# Mutations in a nanobody designed against PqqD

The target was coenzyme PQQ synthesis protein D (PqqD) from *Clostridium collagenovorans*.

Target sequence: MIQDVIWETKGLIKKIEVINMEIKLNKNIVYRYESKLFGGKTFIFNINDQKILLSDILAFDILRLIENEARSVEEIICTMNEKYKRDISDKIRVFISKMCSNQILIQN

Starting nanobody, numbered sequentially along the chain: QVQLVESGGGLVQPGGRLRLSCAASGFISSILLIQWYRQSPGTERELVAAIIISNGRTDYGDSVKGRFTISRDNAKTTVYLEMNSLKPEDTATYYCSAFNARGYYWGRGTQVTVSS

The two are predicted to dock like this:
């Protein structure tokens, strides 16, 4: 299921499938927020390949939300939009896509 | 478990140079990040420099940017802080810190005194 290809013409069906997909944290991932490093960053470390990704405070909040329990993309979006008092859905989708392609997040 | 030992501190004149070393031992393959902090009596610890061990990316505190350089050896067991153009306000105890999945580890510190 490719998010970009069907989004324009079958957007409702694609939105439902993407939103309902459950995401969990891969078991070999460590993360920490460091407020005083690199302008305030979340360090995300994959123990298996020793790669580090740097992201922002939103990454920390999302990873904390799902570290103990898989959650749907819809649930993550709703929770974060409520927490941040704004619609950041697109930023969350980009983040989830990037984390999945780096094997930080995986489909349940 | 990670152990950190700092060395290379001492007394130096303004405009001088020093090189600090932070030797890591124990479970060093787990270290993600090594940092230098400093603290003068009556102040909070101040970030000086940081290096990501896997890729060598660095960051610096504003007060030392352009004067200090953090680096590591090929074995990733020792991290250095090259301090140039030293000023009296650089006088502090300098601490090495390591970060991994289990938390933060700190050395005992090494004293740097910049005095005319």

All structures were computed, and each effect was derived by comparing predicted interfaces, not by measurement.

## Step 1: D59Y/Y104R

The starting nanobody, the first incumbent, had no reliable pose, so no contacts could be assigned to its Asp59 (CDR2) or Tyr104 (CDR3). In complex with the target, the D59Y/Y104R variant was predicted to have reduced affinity. It too lacked a dependable pose, and was discarded.

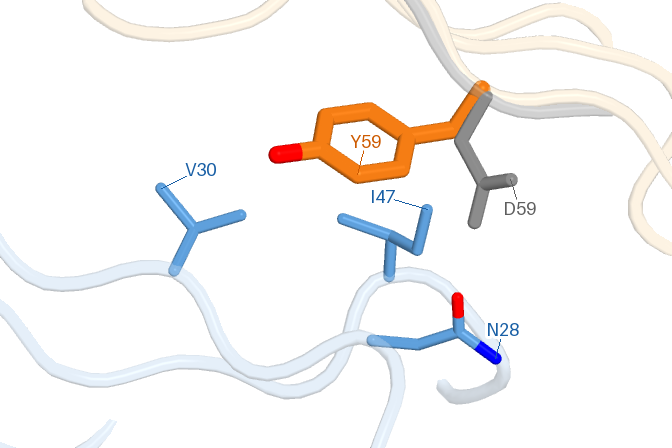
D59Y near target Asn28, Val30 and Ile47, with the old binder laid onto the new pose, the old side chain gray, the new one orange and target residues blue. In every panel, a dashed line is a polar contact in that particular model; some don't hold up in repeat predictions, and the text doesn't count them.

## Step 2: D59W/A101F

Large aromatics replaced binder Asp59 and Ala101 (CDR3), neither of which had known partners. Predicted binding worsened, and the added hydrophobic surface brought no settled pose.

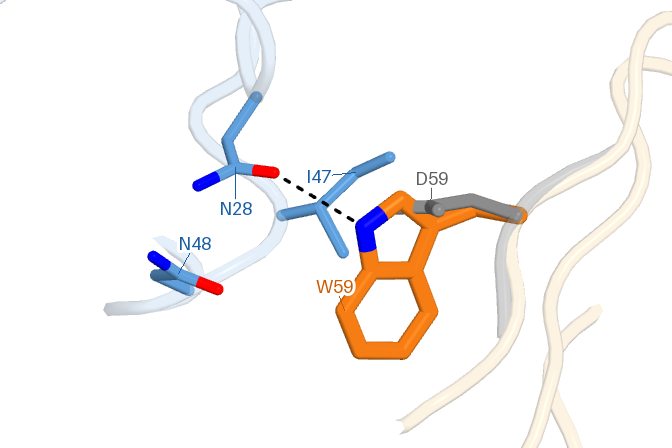
D59W near target Asn28, Ile47 and Asn48, with the old binder laid onto the new pose.

## Step 3: R57D/F99R

These mutations reversed the charge of binder Arg57 (CDR2) and put a charge in place of Phe99 (CDR3). The change was computed to hurt binding, but no contacts were firm enough to explain why.

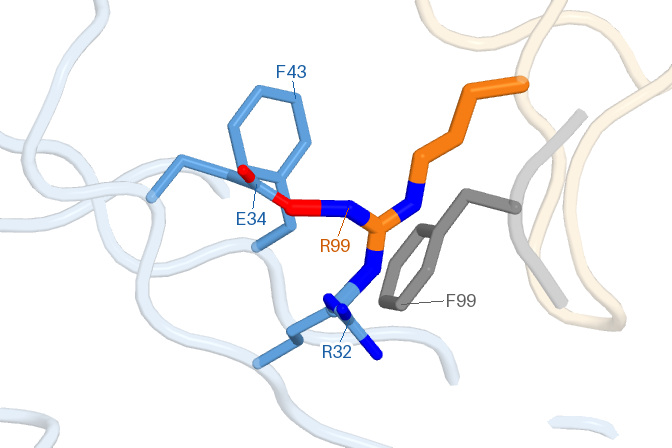
F99R near target Arg32, Glu34 and Phe43.

## Step 4: T58F/Y104L

Binder Thr58 (CDR2) became aromatic while Tyr104 lost its ring. The modelled effect was unfavorable for binding, and the nanobody's placement remained uncertain.

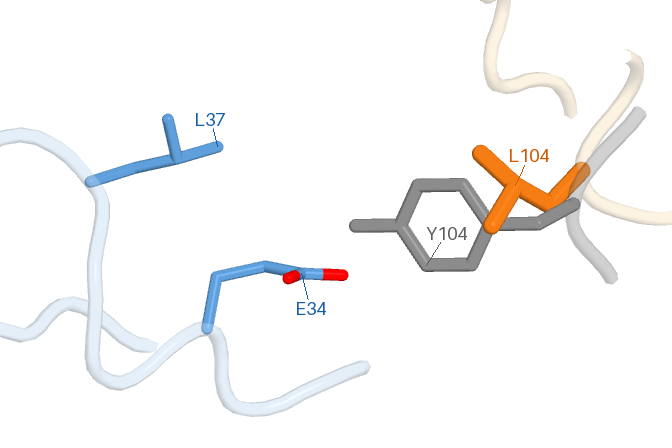
Y104L near target Glu34 and Leu37.

## Step 5: I52P/A101P

Proline replaced binder Ile52 (CDR2) and Ala101. Predicted binding went down. Proline restricts the backbone and removes its hydrogen-bond donor, but without a trustworthy pose this remained only a possible cause.

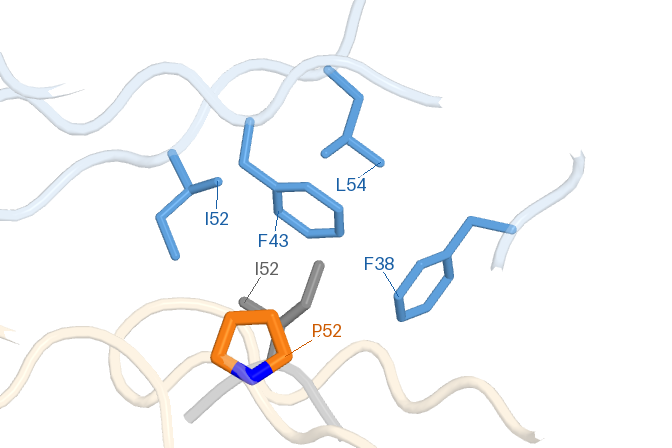
I52P near target Phe38, Phe43, Ile52 and Leu54.

## Step 6: T58S/Y104F

This conservative pair removed a methyl group from binder Thr58 and the hydroxyl from Tyr104. The variant was expected to lower affinity, and its orientation stayed unresolved.

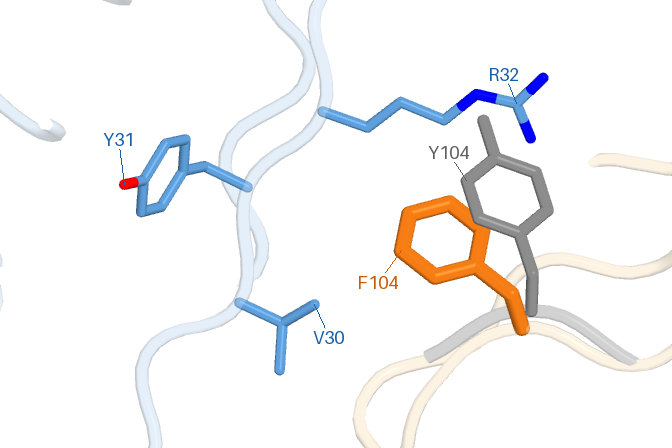
Y104F near target Val30, Tyr31 and Arg32, with the old binder laid onto the new pose.

## Step 7: A50F/D59V

Both mutations made CDR2 more hydrophobic, enlarging Ala50 and removing the charge of Asp59. Binding worsened in the prediction, with no defined interface to show the cause.

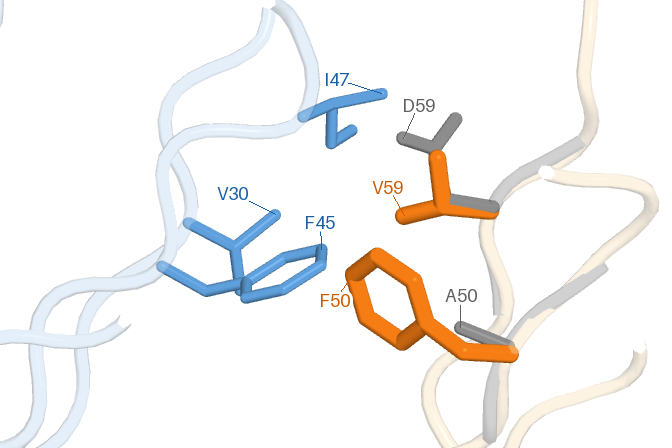
A50F/D59V near target Val30, Phe45 and Ile47, with the old binder laid onto the new pose.

## Step 8: L33M/D59I

Binder Leu33 (CDR1) became a more flexible methionine, and Asp59 an isoleucine. The change hurt predicted binding and left the pose in doubt. Every replacement of Asp59 had now lost, though always alongside another mutation.

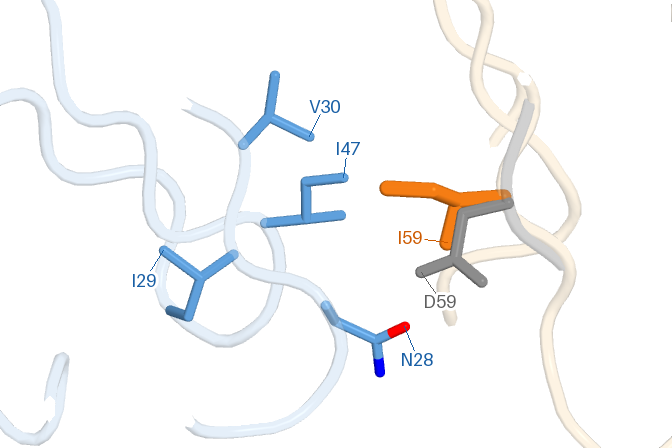
D59I near target Asn28, Ile29, Val30 and Ile47, with the old binder laid onto the new pose.

## Step 9: L32N/Y104M

Binder Leu32 (CDR1) became polar, and Tyr104 gave way to methionine. The computed effect on binding was unfavorable, again without interpretable contacts.

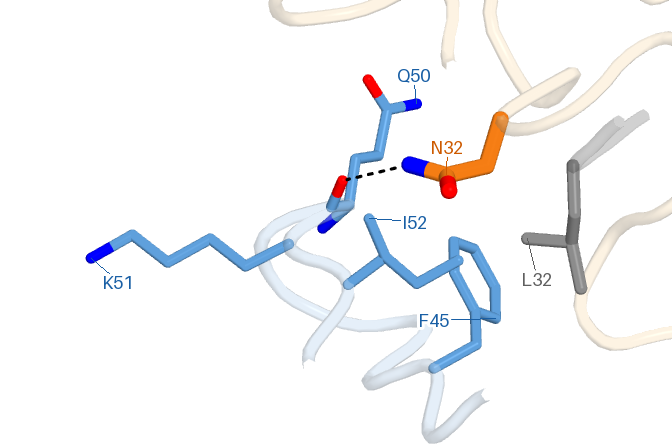
L32N near target Phe45, Gln50, Lys51 and Ile52.

## Step 10: F99R/A101S

Two nonpolar CDR3 residues, Phe99 and Ala101, became charged and polar, respectively. Expected binding went down, and no credible pose emerged.

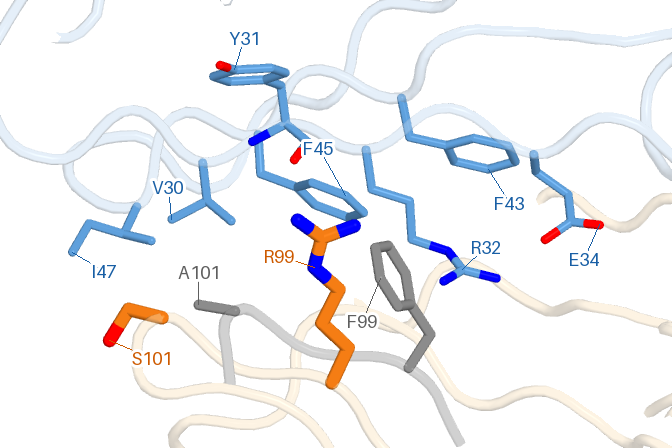
F99R/A101S near target Val30, Arg32, Glu34, Phe43 and Phe45.

## Step 11: R57L/R102S

The binder lost two positive charges, at Arg57 and Arg102 (CDR3). The variant was predicted to be roughly affinity-neutral. Its placement was still unsure, and the starting sequence remained the incumbent.

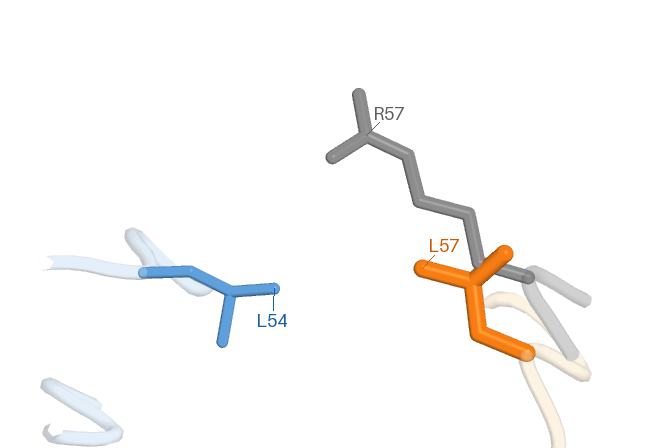
R57L near target Leu54.

## Step 12: L32G/S54Q

Binder Leu32 lost its side chain and Ser54 (CDR2) became a longer glutamine; neither had assignable contacts beforehand. Predicted binding improved, and the variant became the incumbent.

A reliable pose now appeared. Binder Gly32 grazed Phe45 and Ile52 on the target's strands, and binder Gln54 lightly touched the same isoleucine. Such faint contacts explained little by themselves. Removing the leucine may have let the nanobody approach more closely, but the two mutations could not be separated.

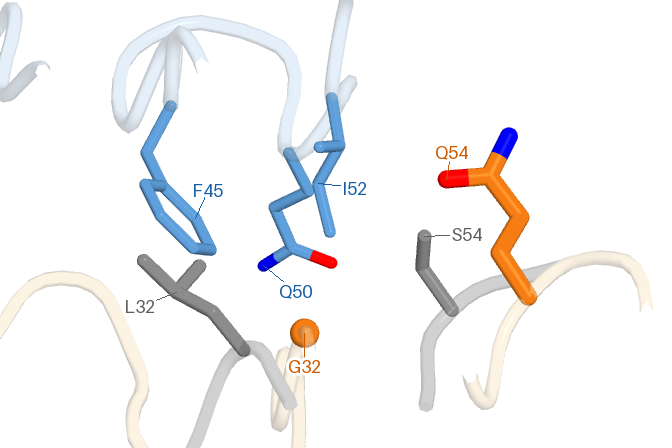
L32G/S54Q near target Phe45, Gln50 and Ile52.

## Step 13: I52Y/F99D

In the incumbent, binder Ile52 rested against target Phe38, Phe43 and Leu54, and binder Phe99 against target Arg32, Phe43 and Phe45. The I52Y/F99D change was computed to hurt binding severely.

The defined pose was lost, and the variant was dropped. Tyrosine may have been too large for the isoleucine's site, while aspartate would have put a charge against two aromatic rings, a cost that nearby target Arg32 might not repay. Either could have sufficed.

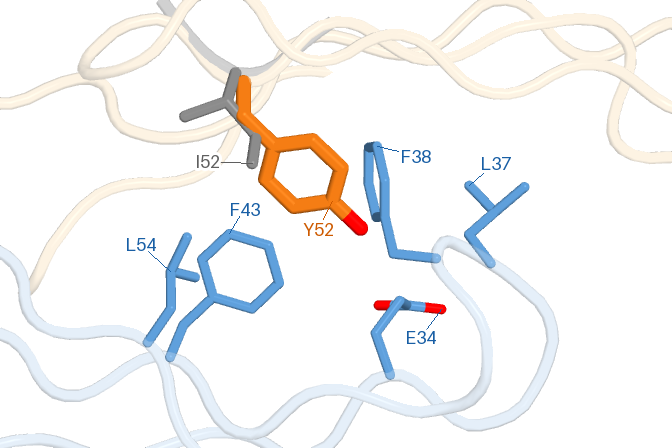
I52Y near target Leu37, Phe38, Phe43 and Leu54, with the variant laid onto the earlier design's pose.

## Step 14: R57L/F99M

Binder Arg57 lay against target Phe38, close to the like charge of target Lys41, while binder Phe99 covered target Arg32, Phe43 and Phe45. The modelled effect of R57L/F99M was strongly favorable for binding, and both mutations were carried forward.

Leu57 and Met99 kept their predecessors' packing partners. Elsewhere, binder Ile52 reached target Lys41, binder Gln54 hydrogen-bonded to the backbone of target Ile52, and the backbone of binder Asn100 bonded to target Arg32. Binder Tyr104 stopped packing against that arginine.

Leucine probably relieved charge repulsion, and flexible methionine may have let CDR3 settle more closely. Neither could take sole credit. R57L had accompanied a neutral result in step 11, but with another partner mutation and no established pose.

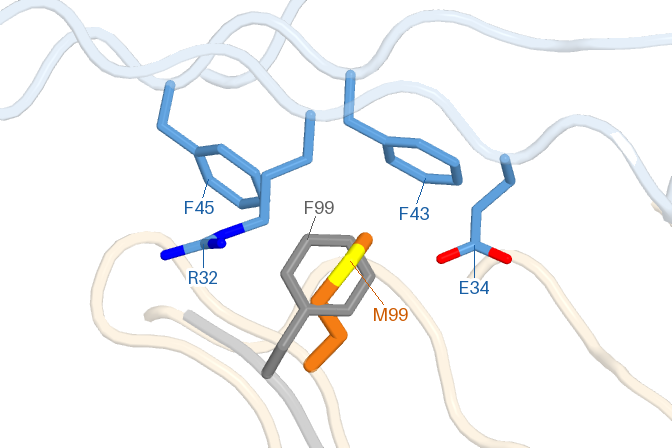
F99M near target Arg32, Glu34, Phe43 and Phe45.

## Step 15: G32Y/N100A

Binder Gly32 brushed target Phe43, Phe45 and Ile52, and binder Asn100 made its backbone hydrogen bond to target Arg32. With G32Y/N100A, predicted binding fell sharply, so the incumbent stood.

Tyr32 packed against target Phe45, but Ala100 had no persistent contact. Binder Leu33 lost target Phe38, binder Ile52 lost target Lys41, and binder Gln54 lost its hydrogen bond. These scattered losses suggested that tyrosine had wedged the surfaces apart. Alanine can make the same backbone bonds as asparagine, so the missing bond at position 100 pointed to a shifted loop, which either mutation might have caused.

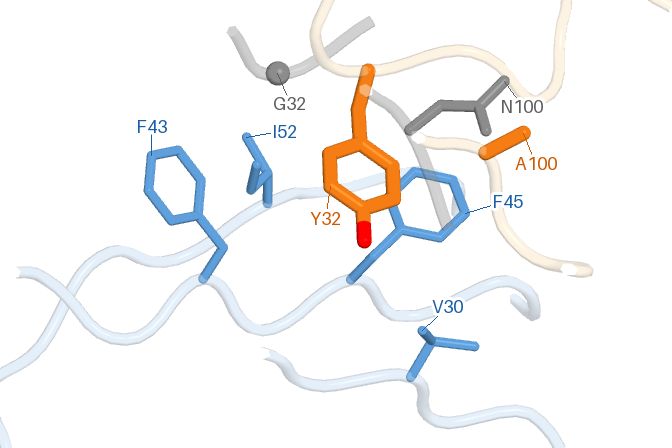
G32Y/N100A near target Val30, Phe43, Phe45 and Ile52.

## Step 16: M99Y/Y104R

Binder Met99 spanned target Arg32, Phe43 and Phe45, and binder Tyr104 hydrogen-bonded to target Glu34. The M99Y/Y104R variant was predicted to reduce affinity greatly and was rejected.

Tyr99 retained only the arginine, losing both phenylalanines. Since phenylalanine at this position had reached them, the added hydroxyl may have been hard to accommodate. Binder Arg104 made only marginal contact with target Glu34, so opposite charges did not yield a salt bridge to replace the hydrogen bond.

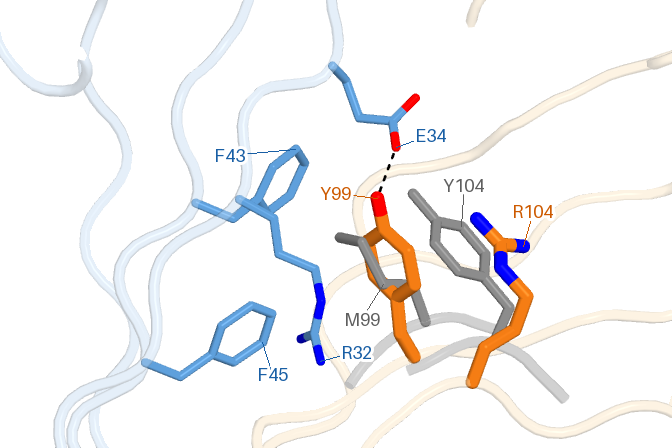
M99Y/Y104R near target Arg32, Glu34, Phe43 and Phe45.

## Step 17: I52V/M99L

Binder Ile52 contacted target Phe38, Lys41, Phe43 and Leu54, while Met99 held its three partners. With shorter hydrophobic residues at both positions, computed binding worsened, and neither was kept.

Val52 no longer reached target Lys41, and Leu99 exchanged target Phe43 for Glu34. Binder Ala50 lost target Phe38, binder Asp59 lost target Leu37, and the backbone bond from binder Asn100 disappeared. Hydrophobicity alone was apparently insufficient; length and shape probably mattered too.

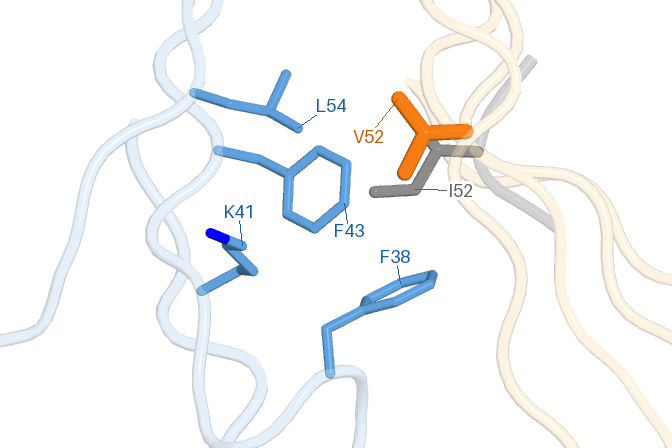
I52V near target Phe38, Lys41, Phe43 and Leu54.

## Step 18: I28T/S30H

In CDR1, Ile28 had no lasting target contact, and Ser30 only skimmed target Phe45 and Ile52. The I28T/S30H change helped predicted binding and was retained.

Binder His30 packed against target Gln50 and formed two hydrogen bonds with it, one through its own backbone and one to the glutamine's backbone. Binder Thr28 touched Gln50 only lightly. The contacts suggested that histidine supplied most of the gain, although it was not tested alone.

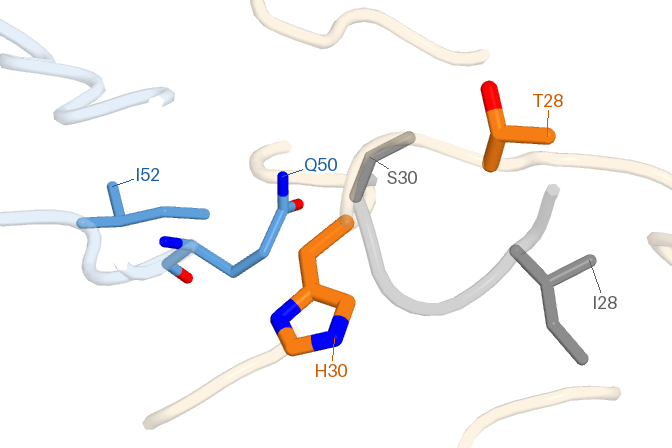
I28T/S30H near target Gln50 and Ile52.

## The resulting design and the target's preferences

The best design carried I28T/S30H/L32G/S54Q/R57L/F99M. It had a confidently modelled interface and was predicted to bind far better than the starting nanobody.

Its sequence: QVQLVESGGGLVQPGGRLRLSCAASGFTSHIGLIQWYRQSPGTERELVAAIIIQNGLTDYGDSVKGRFTISRDNAKTTVYLEMNSLKPEDTATYYCSAMNARGYYWGRGTQVTVSS

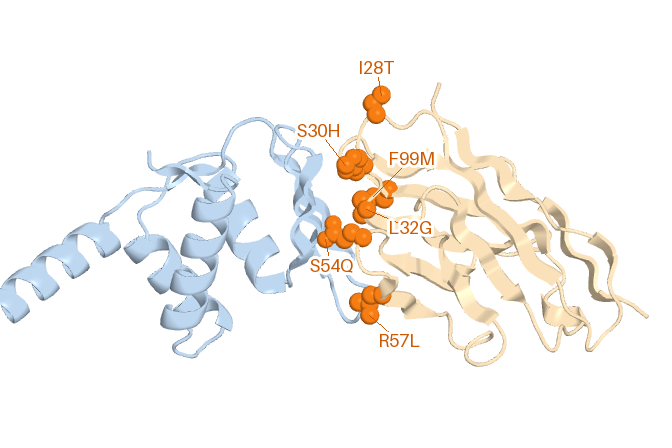
The whole final complex, with the target pale blue, the binder pale orange and side chains that differ from the start as orange spheres.

The predictions favored close hydrophobic packing over the target's strands and the loop bearing Leu37 and Phe38. Binder Ile52 and Met99 lay on either part of a patch centered on target Phe43, and both sites appeared to suit nonpolar side chains with sufficient reach. Binder Leu33, Gln35, Leu47, Ala50, Leu57 and Asp59 enclosed the loop, while binder Ala101 packed against target Val30, Phe45 and Ile47.

Hydrogen bonds complemented this packing. Binder His30 bonded to target Gln50, Gln54 to the backbone of target Ile52, Asp59 to the backbone of target Phe38, and Tyr104 to target Glu34. The binder backbone at positions 100 and 101 engaged target Arg32.

Because every mutation was tested in a pair, preferences at single positions remained inferences. The predictions favored glycine at binder position 32, isoleucine at 52, an uncharged residue at 57 near target Lys41, methionine at 99, and side chains able to hydrogen-bond at 30, 54 and 104. They argued against bulk at 32, against enlarging or shortening Ile52, against charge, tyrosine or leucine at 99, and against giving up Tyr104.